Shaping a minibinder against anthranilate synthase

An arginine projects from a strand of anthranilate synthase, offering a positive charge among the aromatic side chains of the binding site. A 65-residue minibinder was modelled with two helices across this surface, then mutated, with each candidate compared against the reference, the best design up to that point. All structures and effects on binding described here came from calculation rather than experiment.

Target sequence: MILLIDNYDSFSYNLFQLIGEINPDIMVYRNDKISIDEIRELNPEAIILSPGPGRCENAGICIDIVKEFYTEIPILGVCLGHQAICTAFGAKVSYAKRLMHGKSSRISLDADSIFEGLPNEITVGRYHSLSLLEDTLPEELKIISKSNDDGEVMAVKHNEFDVYGLQFHPESILTPDGLRIMENFLNKV

Starting binder: GREERRRELAETLEEIDEIYVAMFKILDKILDKLGLSYEEMGPYFERLYDDYDGIHDIVIEIFER

Predicted starting complex, target first:
């Protein structure tokens, strides 16, 4: 079973549909409608943290989920969820170099299993005003993608555990390769 | 400077985001009481997002005058 934490965002429904193309056994909770103890009882195969408006510090249980489960359960964070992962390990999230509301970027991909079968550079959709402040990235996290347009960090991973953050939106029509990325993450579970 | 203007715009959009979340939560309660599935709720939140996105466009346009 895949646990999707919905951060009160319409993109969560697109993300739900994308996940469902791979694994239809999905449970969805809003970020303030489930506790750590309830998640532990559910014992999901993976946790996916959705996009959402505002700052990740105000996104309910998201940061606590990362801190509690990152060694036990694979975690993927998208946009706001990615920012929650970064914040959970002590990085700072601040104003992006550019405001992105439904714009595409070319991003460079480092070698990693989550990008298996993809070229070195892909097009992705971006919908964010905040981003990781790169010089605050702790040693636990590794940058695995940057935008060729503005140099923003587009993806991170934990060096030891299956924890991934994507600043771009794999569920967007502006991200043609999004299904492959989601397949690569979920097939590791 | 340009940095100050970008911060002012970003802060204004953050305030709008807070209002959007409040409206989202109100609509979520209504749709939940009507017994809609998660999939059935999606189209209504997509319409709410379109209105919110339109407000963003207006604010950005005004800022760029």
């Amino acid at each position: 079973m895949i646990l999707l934490i919905d951060n009160y965002d319409s993109f969560s429904y697109n993300l739900f549909q994308l996940i469902g193309e791979i694994n239809p056994d999905i449970m969805v909770y809003r970020n303030d409608k489930i506790s750590i103890d309830e998640i532990r009882e559910l014992n999901p195969e993976a946790i996916i943290l959705s996009p959402g408006p505002g700052r990740c510090e105000n996104a309910g249980i998201c940061i606590d989920i990362v801190k509690e489960f990152y060694t036990e359960i694979p975690i993927l964070g998208v946009c706001l969820g990615h920012q929650a992962i970064c914040t959970a390990f002590g990085a700072k999230v601040s104003y992006a170099k550019r405001l992105m509301h439904g714009k595409s970027s070319r991003i460079s991909l480092d070698a990693d299993s989550i990008f298996e079968g993809l070229p070195n550079e892909i097009t992705v959709g971006r919908y964010h005003s905040l981003s990781l402040l790169e010089d605050t990235l702790p040693e636990e996290l590794k940058i695995i993608s940057k935008s060729n347009d503005d140099g923003e960090v587009m993806a991170v991973k934990h060096n030891e555990f299956d924890v991934y953050g994507l600043q771009f939106h794999p569920e967007s029509i502006l991200t043609p390769d999004g299904l492959r990325i989601m397949e690569n993450f979920l097939n590791k579970v | 400077g340009r940095e100050e203007r970008r911060r002012e715009l970003a802060e204004t959009l953050e305030e709008i985001d807070e209002i959007y979340v409040a409206m989202f939560k109100i609509l979520d309660k209504i749709l939940d009481k009507l017994g809609l599935s998660y999939e059935e709720m999606g189209p209504y939140f997509e319409r709410l997002y379109d209105d919110y996105d339109g407000i963003h466009d207006i604010v950005i346009e005004i800022f760029e005058r």

The binder's first helix ran from target Y95 and L99, past R55 and P53, to Y8 and that arginine, R30. Its second lay along the target helix bearing Y13 and F16 and extended to target H101.

The first candidate combined D17H and D28E in the first helix and was predicted to be harmful. Binder D17 had rested on target P53, while D28 formed a salt bridge with target R30. The mutant could not be placed reliably, and neither mutation could be blamed alone.

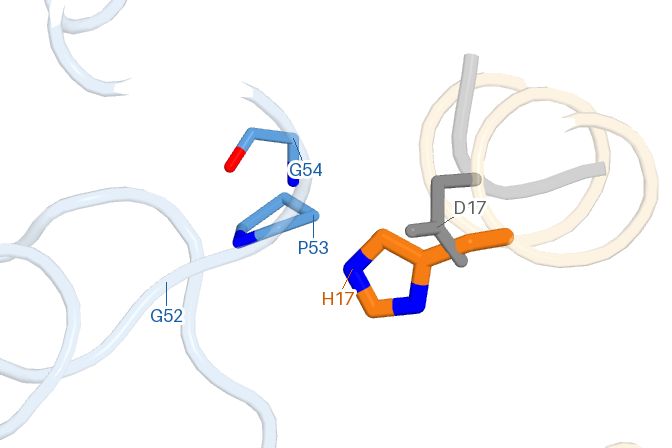
D17H beside target G52, P53 and G54, with the old side chain gray, the new one orange and target residues blue. These views use one predicted model apiece and draw its polar contacts as dashes; a bond that most other predictions lack is treated as absent in the text.

F24M with D28A was predicted to be harmless but no better, so the reference stayed. The methionine kept the phenylalanine's contacts with target Y8 and D9 but lost R30. The alanine touched target Y8 and R30 without a salt bridge, and binder D32 paired with the arginine instead, which may have compensated.

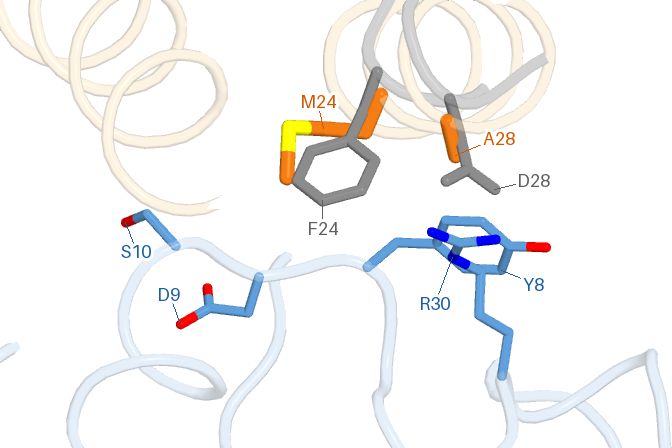
F24M and D28A with target Y8, D9, S10 and R30.

Pairing E14Q with K25Y was very harmful in the prediction. It removed two salt bridges from the first helix, E14 to target R55 and K25 to target D32, and no dependable bound structure emerged.

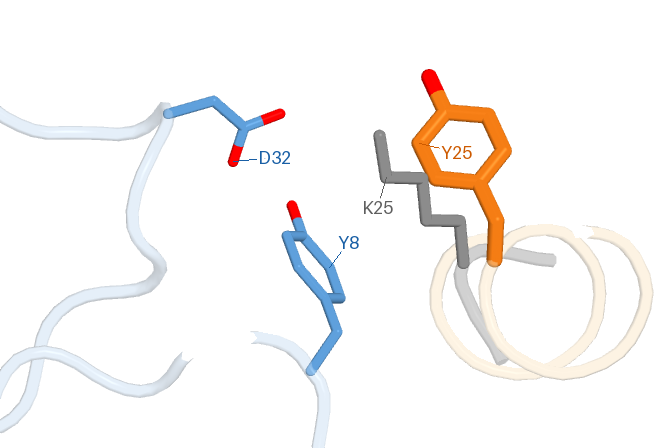
K25Y near target Y8 and D32.

L13M, also in the first helix, was computed to be harmless, without a gain, and was not kept. The leucine had leaned on target L99, whereas the methionine found no lasting partner, suggesting that this contact contributed little.

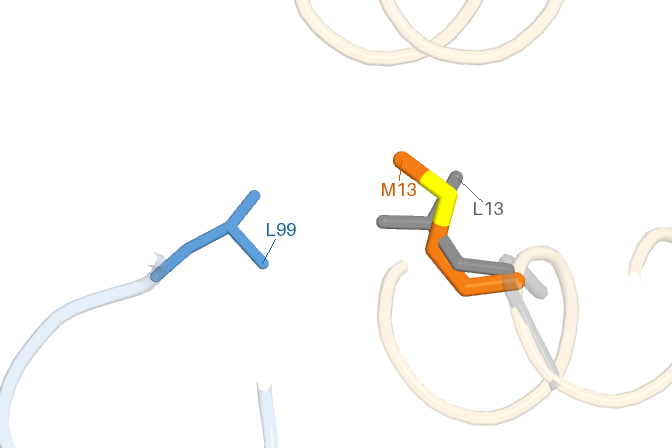
L13M beside target L99.

The next candidate carried F24L and Y49F, one on each helix, and the predicted effect was harmful. Binder F24 had covered target Y8, D9 and R30, and binder Y49 had met target F11. With the mutant's position uncertain, the loss of a ring could not be separated from the loss of a hydroxyl.

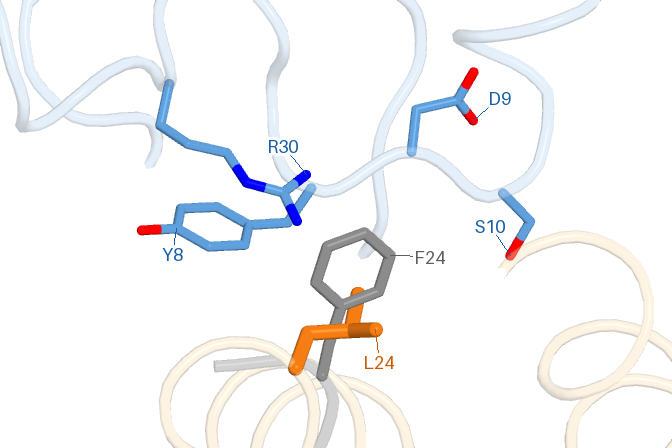
F24L among target Y8, D9, S10 and R30.

Y38L, in the second helix, was predicted to be harmful. The tyrosine had nestled against target Y13, F16 and V28 while hydrogen bonding to D6. Leucine is hydrophobic but shorter and has no hydroxyl, which probably explains why no convincing complex formed.

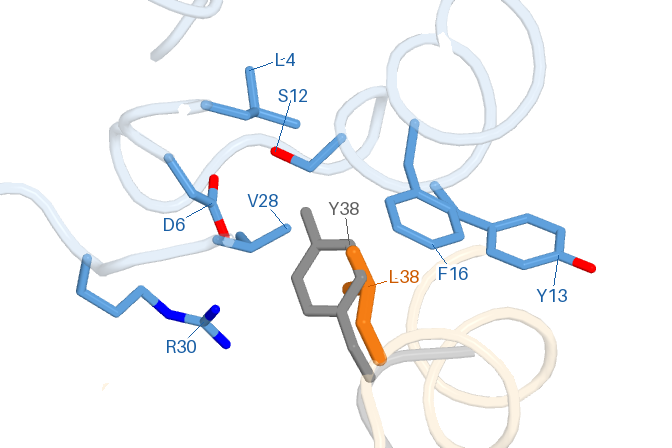
Y38L with target D6, Y13, F16 and V28.

For V21E, the prediction was harmful. This first-helix valine had sat against target P53, and the mutant had no well-defined placement. A carboxylate there would presumably shed water with little return from the nonpolar proline ring.

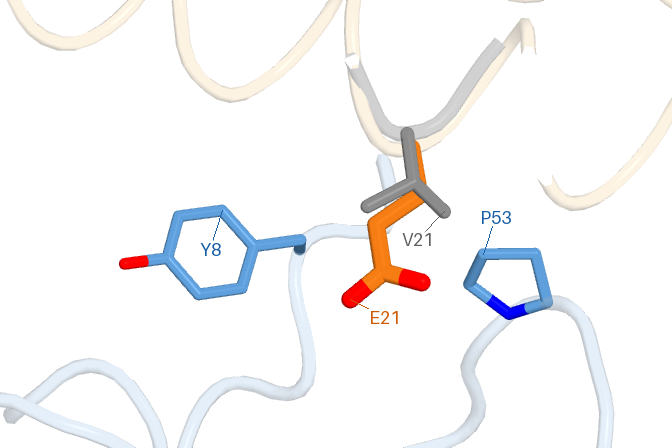
V21E near target Y8 and P53.

K25Y alone was predicted to be harmful, though less so than with E14Q. The lysine had lain along target Y8 and paired with target D32, and tyrosine cannot supply that charge. This is a plausible cause, although no reliable structure was available to support it.

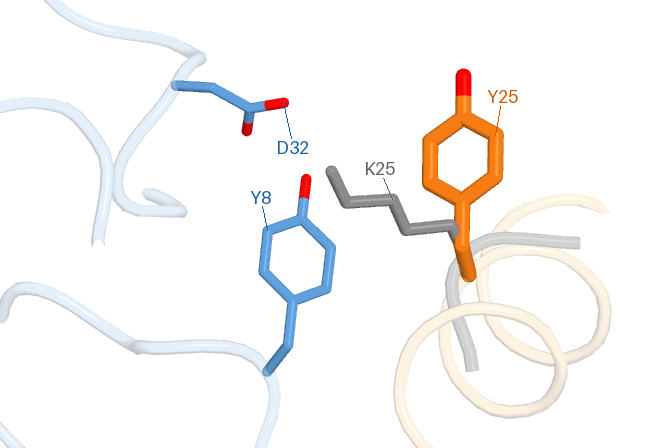
K25Y with target Y8 and D32.

G42K, in the second helix, was predicted to be helpful and became the reference. Glycine had only grazed target Y13, but lysine lay against Y13 and Q17 and hydrogen bonded to the latter. Farther away, binder E14 gained a hydrogen bond to target Y95. The long side chain apparently reached surface that had gone unused.

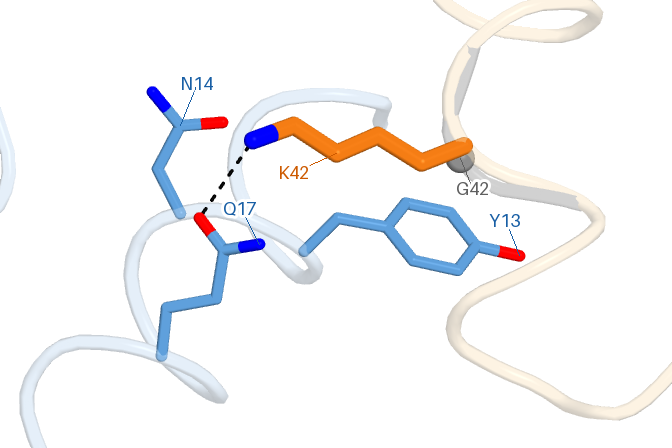
G42K beside target Y13, N14 and Q17.

On this background, Y20V was computed to be very harmful. The first-helix tyrosine had contacted target P53, and without it the binder could not be positioned with confidence. Valine may have been too short, and its branching also suits a helix poorly.

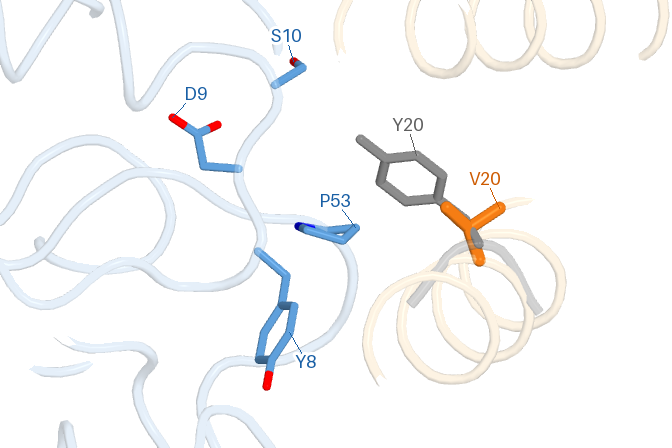
Y20V with target Y8, D9, S10 and P53.

Y38V had a strongly harmful predicted effect. In the reference, the tyrosine touched target D6, Y13, F16 and V28 and hydrogen bonded to D6 and the S12 backbone. Like leucine, valine gave no trustworthy complex, suggesting that this pocket needs more than a small hydrophobic group.

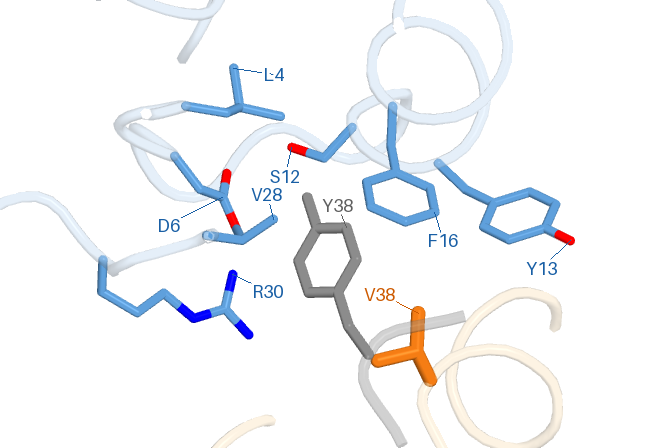
Y38V among target D6, S12, Y13, F16 and V28.

D28A by itself was predicted to be harmful. Alanine still touched target R30, but the salt bridge went, as did binder F24's contact with that arginine. A new hydrogen bond from binder K42 to target N14 did not make up for it. The replacement bridge from binder D32, seen when F24M accompanied this mutation, did not appear, perhaps explaining the different outcomes.

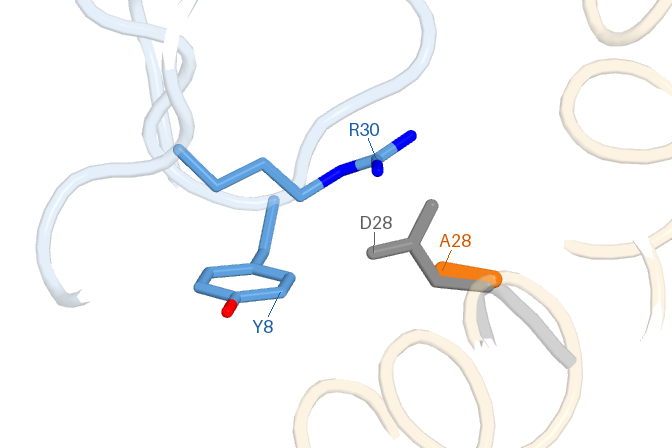
D28A beside target Y8 and R30.

Together, K42R and D53S in the second helix were predicted to be harmless, leaving the reference unchanged. Arginine stayed on target Y13 and exchanged the hydrogen bond with Q17 for one with N14, while serine preserved the aspartate's bond to target H101. Binder Y49 gained contact with target S10, but packing of binder Y38 on target D6 and binder M41 on target Y13 was lost. These exchanges seemed to balance.

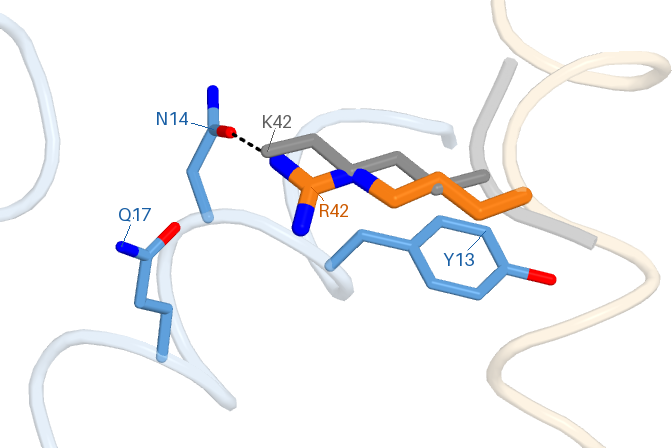
K42R with target Y13, N14 and Q17.

The combination of D28N and Y52F was predicted to be very harmful. Asparagine removed the charge facing target R30, while binder Y52 had only brushed target P53. The lost bridge may have contributed, but no reliable structure resulted, and the old contacts do not explain so large a decline.

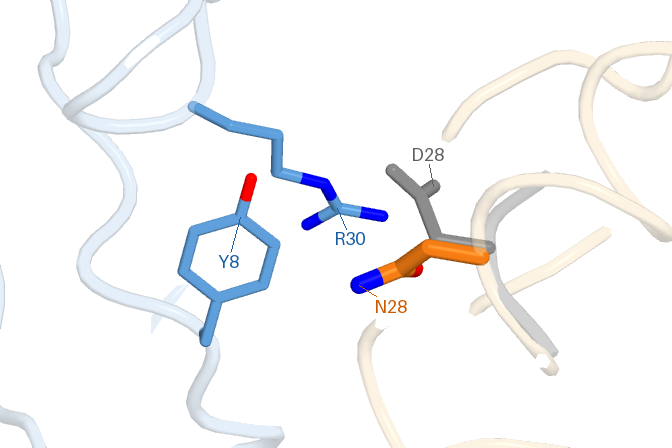
D28N, laid onto the earlier design's pose, near target Y8 and R30.

M41E with F45A was helpful in the prediction, and both were carried forward. In the second helix, methionine had simply rested on target Y13. Glutamate kept that contact, hydrogen bonded to Y13 and gave target R30 a second acidic partner. Alanine, despite its size, retained the phenylalanine's contact with target Y13 and also met S10. Nearby, binder D28 settled against target Y8 and R30, while binder F24 left R30 and binder Y38 traded its bond to the target S12 backbone for packing. The new polar network is an attractive explanation, but neither mutation was tested alone.

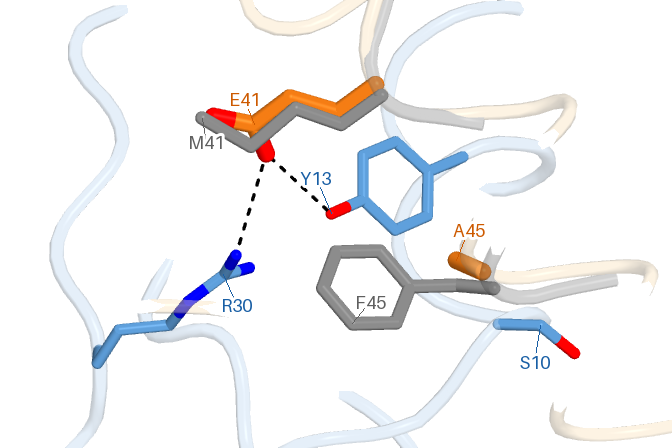
M41E and F45A with target S10, Y13 and R30.

E14L and D53M were jointly predicted to be helpful and entered the reference. Leucine gave up the glutamate's salt bridge to target R55 and its contacts with Y95, lying instead against target G54, R55 and L130. Methionine lost the aspartate's hydrogen bond to target H101 and scarcely reached it. Binder E11 picked up a hydrogen bond to target Y95, and binder D17 met target G54. Better nonpolar packing may have outweighed the lost bonds, though the credit belongs to the pair.

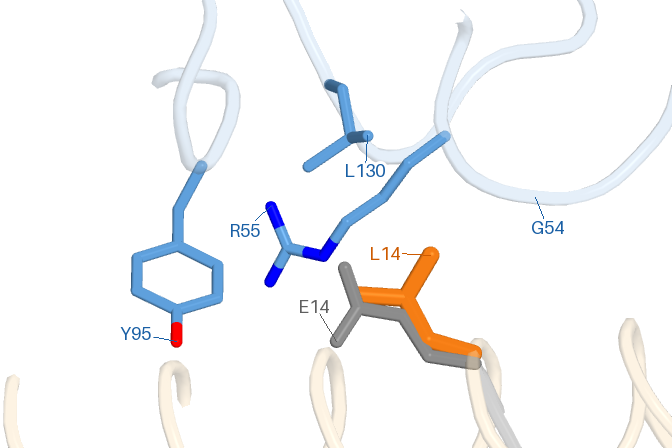
E14L among target G54, R55, Y95 and L130.

E39I, in the second helix, was predicted to be very harmful. Isoleucine kept the glutamate's contact with target F16 and added S12. Binder V21, Y38 and Y52 also gained contacts, but binder F24 lost target D9, and binder D28 no longer packed against target Y8 and R30. The binder may have shifted unfavorably, although these changes do not clearly account for the size of the effect.

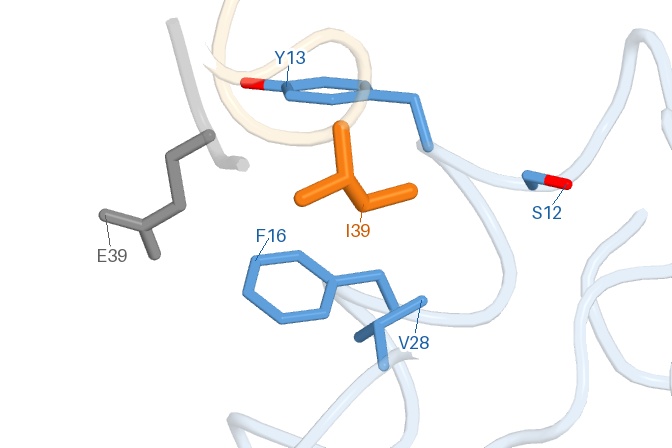
E39I, with the old binder laid onto the new pose, near target S12, Y13, F16 and V28.

The best design thus carried E14L, M41E, G42K, F45A and D53M. It was predicted to be far better than the start, with a confidently modelled interface.

Final binder: GREERRRELAETLLEIDEIYVAMFKILDKILDKLGLSYEEEKPYAERLYDDYMGIHDIVIEIFER

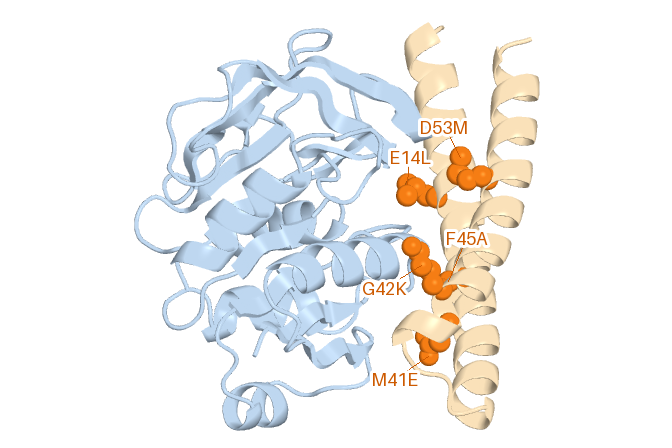
The final complex, with the target pale blue, the binder pale orange and side chains that differ from the start as orange spheres.

For this target, the predictions favor a binder with tyrosine at 38, filling the pocket between target Y13, F16 and V28 and bonding to D6. They favor acidic residues at 28 and 41 around target R30, lysine at 25 facing target D32, and a long lysine or arginine at 42 across target Y13. Target P53 was best served by binder Y20 and nonpolar V21. Leucine at 14 and alanine at 45 were favored too, each as part of a pair, while positions 13 and 53 tolerated change.

The predictions argue against smaller aliphatic residues at binder positions 20 and 38, glutamate at 21, tyrosine at 25, isoleucine in place of E39, and removing the charge at 28 without supplying another partner for target R30.